# Side-chain swaps in a minibinder against a DUF3465 protein

The target was a DUF3465 domain-containing protein from Pseudomonadota.

Target sequence: MMSSRFPALMLAGLTGLAASCLSSPAQARWGWKQEAPAASSMPATCNNQDFLNKQQDYENGGAKGDTPVHICGTVRAVSAKARHTRSGWHGYFYVTVAPNISIRIVTNLDEMHTPSWPWVNKGDQVEVVGRYYYDSYRKQGIDWTHRGTGKSWPIPGSVTVNGTKYD

Starting binder sequence: QEEDEEYYYEELAMQIINLQNYPKIFKIFVEKLKEKGLGEYIPILSDYDKMVAAFSSDKKVFKQFLEILKEVDAIVAAQ

Predicted complex (target, then binder):
């Protein structure tokens, strides 16, 4: 089925095998075009309430696609070992942004200028600019925390640890 | 890929901590723990280091927690 604004060549509009195939969601496969977010939708300074509002929008089923966020808080936990994935080496840590609300931070170490992992510790004060993704209440996080950009994500990210910026 | 067991233990421990932001879901999770004979872990669910240590020291406990979370996901999806 064609979308109203995209080429008719997308005849098989359903290639995603996500659990949400029973609802009438926006197209969830590659054939649909995800608009790059406008840089103006990202807060210029730390705004945890903006993040919490966006999280609630996903929780209510109203939000789609990834959205830029700018958060700050205290590091709750750090995964001590970097992990190799298809897109490179990644470091993971968790930041408390509100009482009892911590969010996973995904750093692509191959795309950043950093010391050896880990370069962040539990209790550190951090500021994170990145791409908020939400797959489910248990599977969400902030990635694209590095300066590089691409066609799919035009907003540079960063992690600032106790006043020292990494990107 | 990323199949290191410590990574999975850390992720699971944080998922359980964050589950407390969802009081109704957390209540279901705690009831499942009791049903499965895992009530001894309830006092330490918010202790990241203790939960990671518990999972790393007893792989059966780790797998039971994963299965319980899958059951909880199914209950949540049905609501």
């Amino acid at each position: 089925m064609m979308s109203s604004r995209f080429p008719a060549l997308m005849l098989a509009g359903l290639t995603g095998l996500a659990a949400s195939c029973l609802s009438s969601p926006a197209q969830a496969r590659w054939g649909w075009k995800q608009e790059a977010p406008a840089a103006s939708s990202m807060p210029a300074t730390c705004n945890n309430q903006d993040f919490l509002n966006k999280q609630q929008d996903y929780e209510n089923g109203g939000a789609k696609g990834d959205t830029p966020v700018h958060i700050c808080g205290t590091v709750r936990a750090v995964s001590a070992k970097a992990r190799h994935t298809r897109s490179g080496w990644h470091g993971y840590f968790y930041v408390t942004v509100a009482p009892n609300i911590s969010i996973r931070i995904v750093t692509n170490l191959d795309e950043m200028h950093t010391p050896s992992w880990p370069w962040v510790n539990k209790g550190d004060q951090v500021e994170v600019v990145g791409r908020y993704y939400y797959d489910s209440y248990r599977k969400q996080g902030i990635d694209w925390t590095h300066r590089g950009t691409g066609k799919s994500w035009p907003i540079p990210g960063s992690v600032t640890v106790n006043g020292t910026k990494y990107d | 890929q990323e199949e290191d067991e410590e990574y999975y233990y850390e992720e699971l421990a944080m998922q359980i901590i964050n589950l407390q932001n969802y009081p109704k879901i957390f209540k279901i999770f705690v009831e499942k723990l009791k049903e499965k004979g895992l009530g001894e872990y309830i006092p330490i669910l918010s202790d990241y280091d203790k939960m990671v240590a518990a999972f790393s020291s007893d792989k059966k406990v780790f797998k039971q927690f994963l299965e319980i979370l899958k059951e909880v996901d199914a209950i949540v999806a049905a609501q």

Every structure and outcome here reflects a computed view of the interface, not a laboratory measurement.

## Variant 1: Q15L, Y48F

With Q15L and Y48F, predicted binding went down. In the binder's first helix, Gln15 had hydrogen-bonded to target Arg138, whereas leucine could only rest against it. Binder Phe48 kept tyrosine's contact with target Ala77. The lost hydrogen bonds seemed the likelier cause, though neither swap was tested alone. The starting sequence remained the working design.

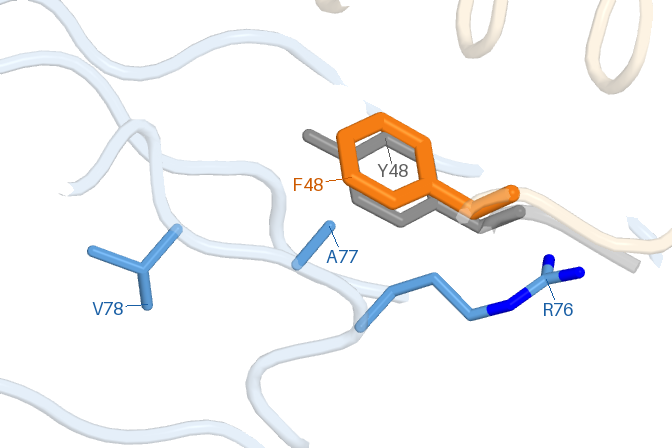
Y48F beside target Arg76, Ala77 and Val78, with the old side chain gray, the new one orange and target residues blue. The close-ups each come from a single predicted structure, whose polar contacts are dashed; a bond that most other predictions lack is treated as absent in the text.

## Variant 2: Q1N, D4N

Binding under Q1N and D4N was predicted to be preserved. Neither of these N-terminal binder positions had engaged the target steadily, and afterward Asn4 merely grazed target Arg83. The swaps were not kept.

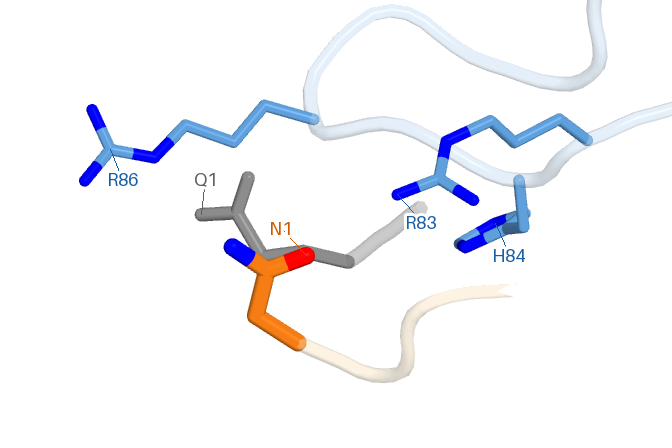
Q1N with target Arg83, His84 and Arg86.

## Variant 3: E2R, N21T, D73Q

The E2R, N21T, D73Q variant was predicted to bind far less strongly than the working design. In the binder's fifth helix, Asp73 had hydrogen-bonded to target Tyr137 and formed a salt bridge with Arg138. Neutral glutamine still reached Arg138 but surrendered both interactions. Binder Thr21 lost asparagine's hydrogen bond to the target Asn100 backbone, while Arg2 made no steady contact. Either polar site could have accounted for the decline.

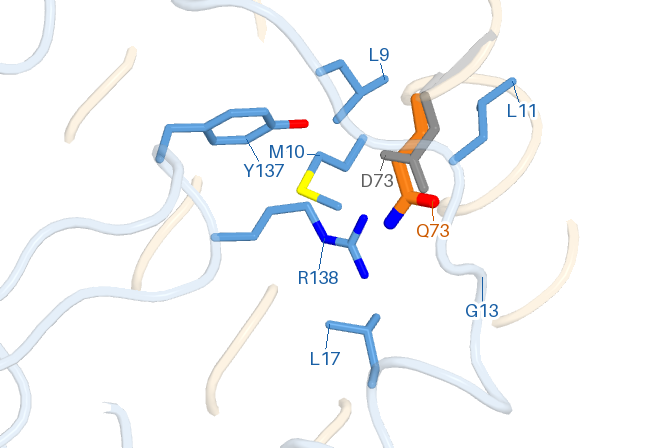
D73Q near target Tyr137 and Arg138, with the old binder overlaid on the new pose.

## Variant 4: E3D, D49E, D73R

With E3D, D49E and D73R, predicted binding fell sharply. Binder Arg73 put a positive charge beside target Arg138, probably turning attraction into repulsion. The binder shifted and lost first-helix contacts, while its positions 3 and 49 engaged the target little before or after.

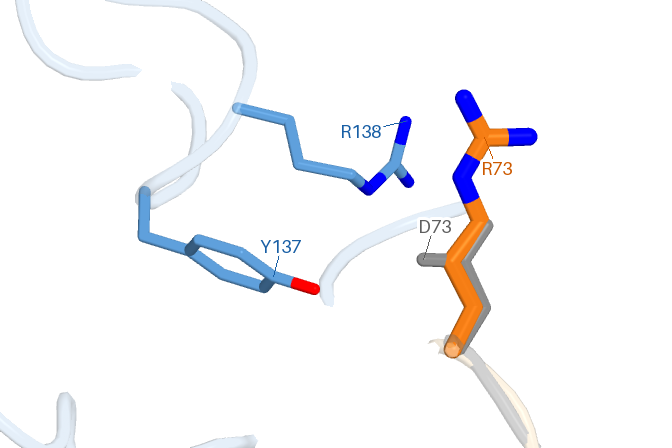
D73R near target Tyr137 and Arg138, with the old binder overlaid on the new pose.

## Variant 5: N18F, I25V

Predicted binding under N18F and I25V was impaired. Binder Phe18 exchanged a hydrogen bond to the target Ser102 backbone for broad packing that included Tyr94, Ile103 and Arg138. Binder Val25 still met target Tyr137. The bulky ring may have displaced the first helix, since binder Met14 and Asn21 both lost contacts.

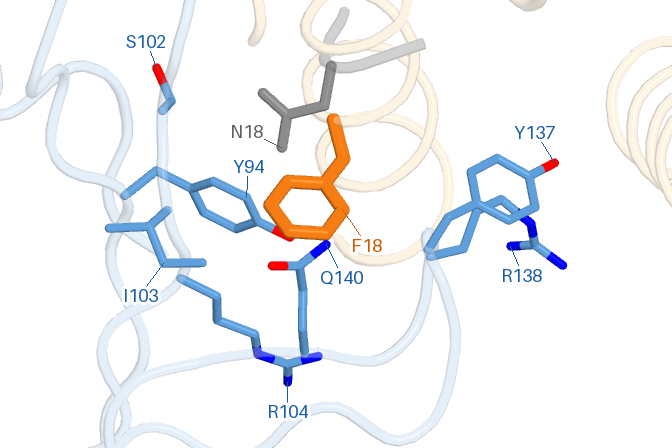
N18F among target Tyr94, Ser102, Ile103, Arg138 and Gln140.

## Variant 6: Y7F, Y22F, I25V

The Y7F, Y22F, I25V variant was predicted to bind about as strongly as the working design. Binder Phe7 gained packing against target Arg83 and Tyr92. In a binder loop, Phe22 kept its packing but lacked the hydroxyl that had bonded to target Glu59, and binder Val25 only brushed target Tyr137. Gains and losses may have cancelled, and the swaps were dropped.

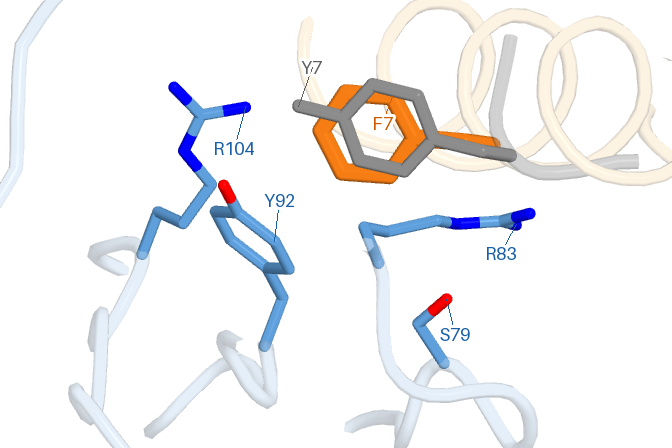
Y7F with target Ser79, Arg83, Tyr92 and Arg104.

## Variant 7: E3Y, M14E

With E3Y and M14E, predicted binding went down. Binder Glu14 retained methionine's packing against target Arg76, Ala77 and Tyr94, adding a salt bridge to Arg76 and a hydrogen bond to Ser102. Stripping water from a carboxylate in this packed site may have cost more than those bonds repaid. Binder position 3 remained unengaged.

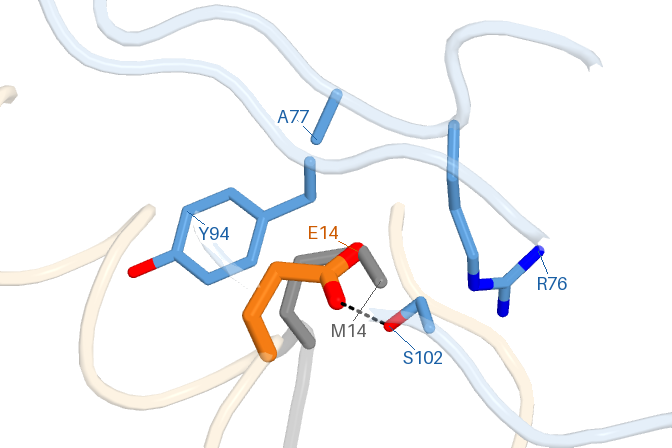
M14E among target Arg76, Ala77, Tyr94 and Ser102.

## Variant 8: D4S, I17L, I25M

Modelled binding under D4S, I17L and I25M was impaired. Binder Ser4 stayed free, Leu17 touched the target only lightly, and Met25 still lay against target Tyr137. The pose moved, however, separating binder Met14 from target Arg76 and Ala77 while creating other contacts. No single swap clearly explained the loss.

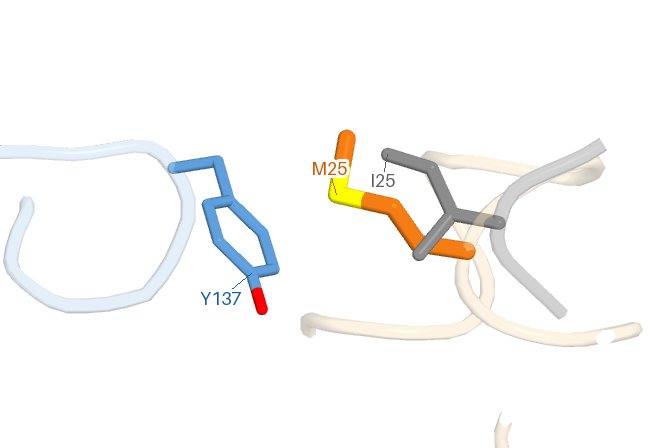
I25M beside target Tyr137.

## Variant 9: D4Y, N18D

The D4Y, N18D variant was predicted to bind more strongly and became the working design. Binder Tyr4 made no steady contact, and Asp18 lost asparagine's hydrogen bond to the target Ser102 backbone. Elsewhere, binder Glu10 gained packing against target Val78, as did Glu11 against target Tyr92 and Tyr94. An acid at position 18 may have suited this arginine-rich surface, but the swapped residues' contacts did not explain the gain.

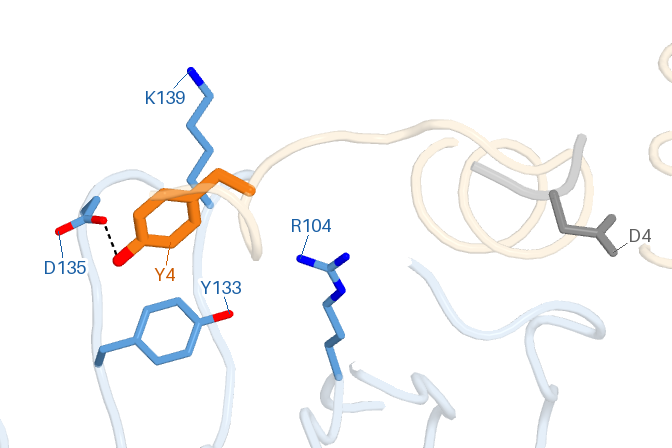
D4Y with target Arg104, Tyr133, Asp135 and Lys139, with the old binder overlaid on the new pose.

## Variant 10: M14F, Q15G, V76I

With M14F, Q15G and V76I, predicted binding went up. Binder Phe14 left target Arg76, kept Ala77 and Tyr94, and added Ser79 and Tyr92, a patch plausibly suited to an aromatic ring. Binder Gly15 gave up a hydrogen bond to target Arg138, while Ile76 maintained packing against target Tyr137. In the shifted pose, binder Glu10 bonded to the target Ala80 backbone and paired with Arg83. All three swaps entered the working design, their separate contributions unresolved.

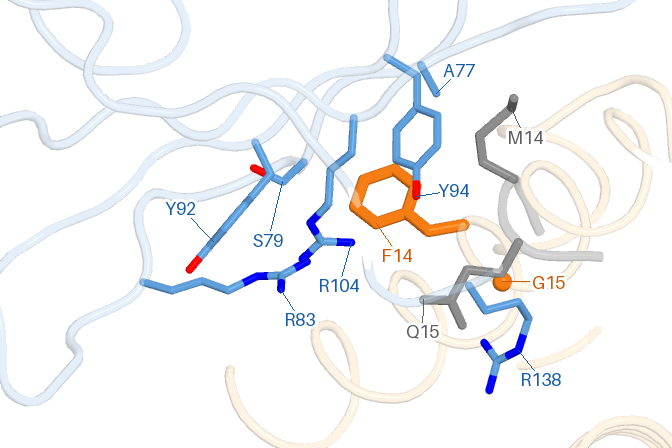
M14F and Q15G with target Ala77, Ser79, Tyr92, Tyr94 and Arg138.

## Variant 11: I17Y, N21V, I76N

Predicted binding under I17Y, N21V and I76N was severely impaired. Binder Ile17 had lain against target Arg76 and Tyr94, Asn21 had bonded to the target Ser102 backbone, and Ile76 had met target Tyr137. Crowding, a missing hydrogen bond and reduced hydrophobic contact were all possible, but no reliable pose emerged to distinguish them.

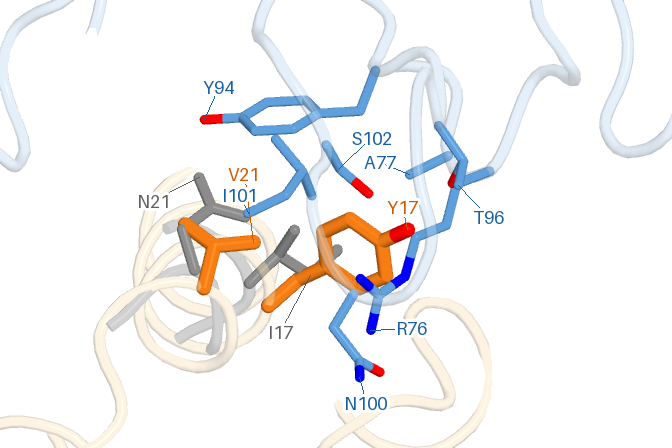
I17Y and N21V overlaid on the earlier design's pose, near target Arg76, Tyr94, Ile101 and Ser102.

## Variant 12: G15E, I17Q, Y48V

The G15E, I17Q, Y48V variant was predicted to bind far less strongly than the working design. Binder Glu15 gained a salt bridge to target Arg138, and Gln17 traded packing for a hydrogen bond to target Arg76. In the binder's fourth helix, the smaller Val48 lost contact with target Ala77 and Val78. The new polar bonds apparently could not offset the lost packing and altered pose.

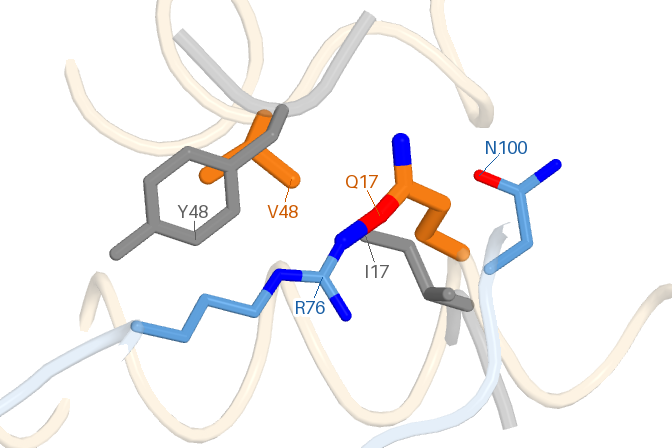
I17Q and Y48V with target Arg76 and Asn100, with the old binder overlaid on the new pose.

## Variant 13: E2R, I17M, I25L

With E2R, I17M and I25L, predicted binding went down. Binder Arg2 stayed free, while Met17 and Leu25 kept their predecessors' partners and added target Ala77 and Phe6, respectively. Target Arg104 switched its salt bridge from binder Glu11 to Asp18. The contacts offered no clear explanation.

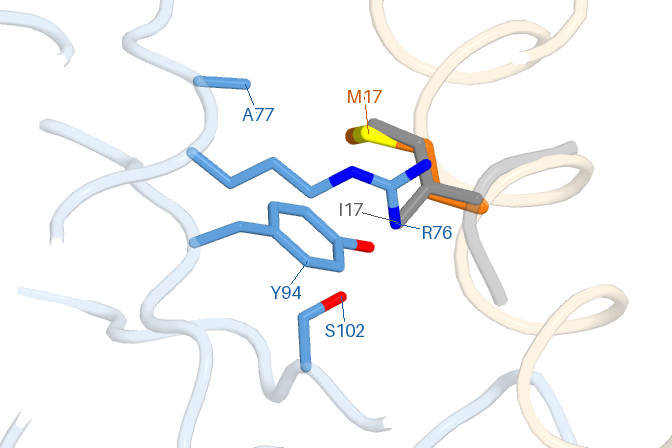
I17M among target Arg76, Ala77, Tyr94 and Ser102.

## Variant 14: E11K, N21Y

Computed binding under E11K and N21Y was greatly impaired, and the binder could not be placed with confidence. Its Glu11 had formed salt bridges with target Arg83 and Arg104, which lysine would probably repel. Its Tyr21 replaced a compact residue fitted against target Ile101 and Ser102. Either swap could have been responsible.

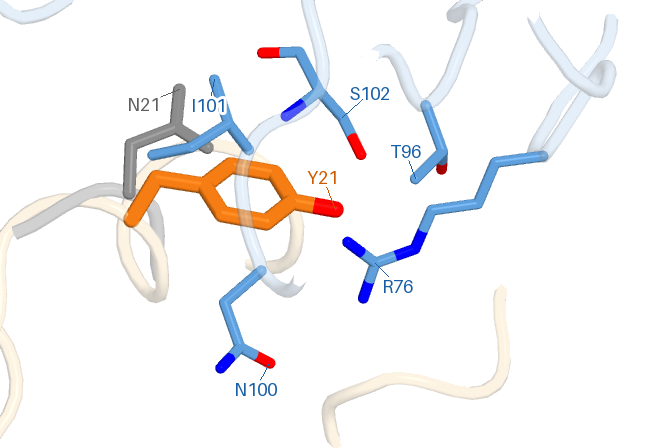
N21Y overlaid on the earlier design's pose, near target Asn100, Ile101 and Ser102.

## Variant 15: F14Y, D18G

The F14Y, D18G variant was predicted to bind much less strongly than the working design. Binder Tyr14 bonded to the target backbone at Arg104 and Gln140 but left Ala77, Ser79 and Tyr92. In the working design, binder Asp18 hydrogen-bonded to target Tyr94 and pressed against Arg138; glycine did neither. Both swaps may have helped move the helix from its earlier seat.

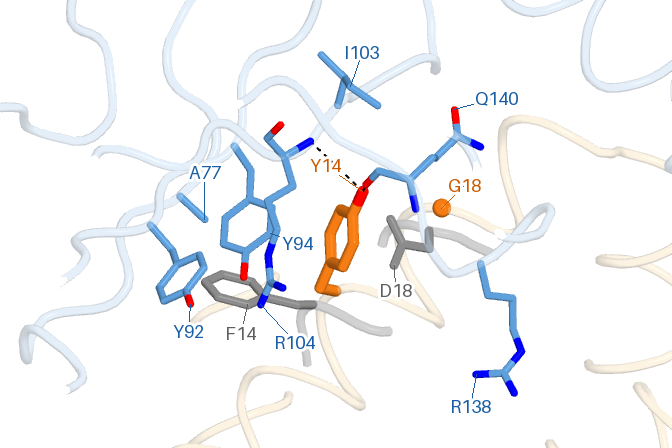
F14Y and D18G with target Tyr92, Tyr94, Arg104, Arg138 and Gln140.

## Variant 16: Y7I, Q20R, D47E

With Y7I, Q20R and D47E, predicted binding dropped steeply. Binder Ile7 lost the ring's packing against target Arg83. Binder Arg20 lost glutamine's hydrogen bond to target Arg76, perhaps through charge repulsion. In a binder loop, Glu47 lost the salt bridge to target Lys122 despite keeping its charge. Any of these losses could have contributed.

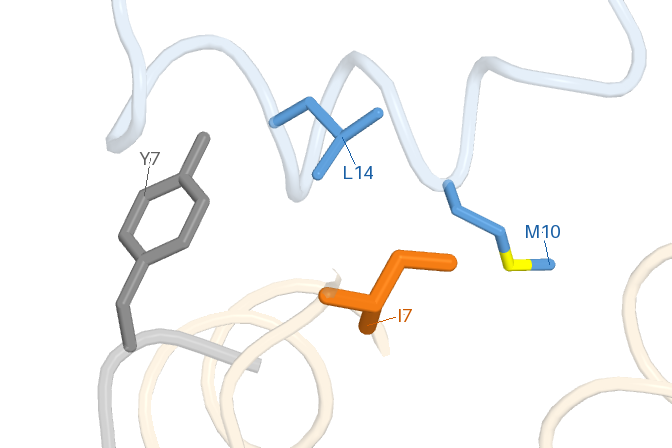
Y7I with target Met10 and Leu14, with the old binder overlaid on the new pose.

## The resulting design

Variant 10 was the best overall. It carried D4Y, M14F, Q15G, N18D and V76I, and was predicted to bind far more strongly than the start, with a confidently modelled interface.

Final binder sequence: QEEYEEYYYEELAFGIIDLQNYPKIFKIFVEKLKEKGLGEYIPILSDYDKMVAAFSSDKKVFKQFLEILKEVDAIIAAQ

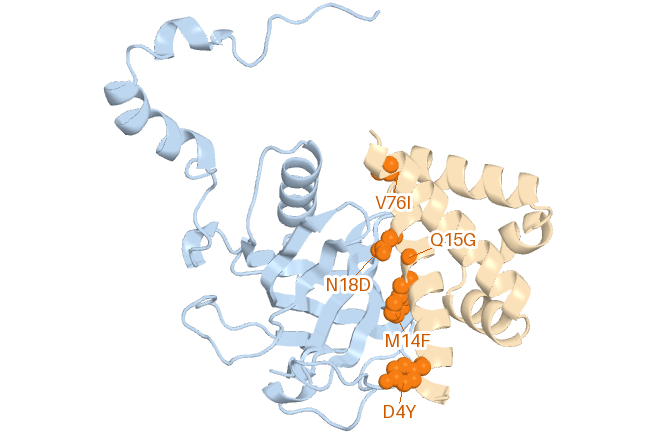
The final complex, with the target pale blue, the binder pale orange and side chains that differ from the start as orange spheres.

## What this target wants from a binder

The predictions favored acidic binder residues facing the target's basic ones: Glu10 and Glu11 toward Arg83 and Arg104, Asp18 and Asp73 near Arg138, and Asp47 and Asp49 toward Lys122.

For packing, they favored binder Phe14 against target Tyr92 and Tyr94, supported by Ile17, with rings at binder positions 7 and 48. Binder Leu19, Tyr22, Ile25 and Ile76 gathered around target Tyr137. Neutral amides at binder positions 20 and 21 supplied hydrogen bonds to target Arg76 and the Ser102 backbone.

They disfavored variants with positive charge at binder positions 11, 20 or 73, glutamate or tyrosine at 14, phenylalanine or glycine at 18, or replacements for Ile17 or Asn21. Because swaps always came in groups, these preferences remained inferences. Added salt bridges or hydrogen bonds did not ensure better predicted binding, particularly when existing packing was lost.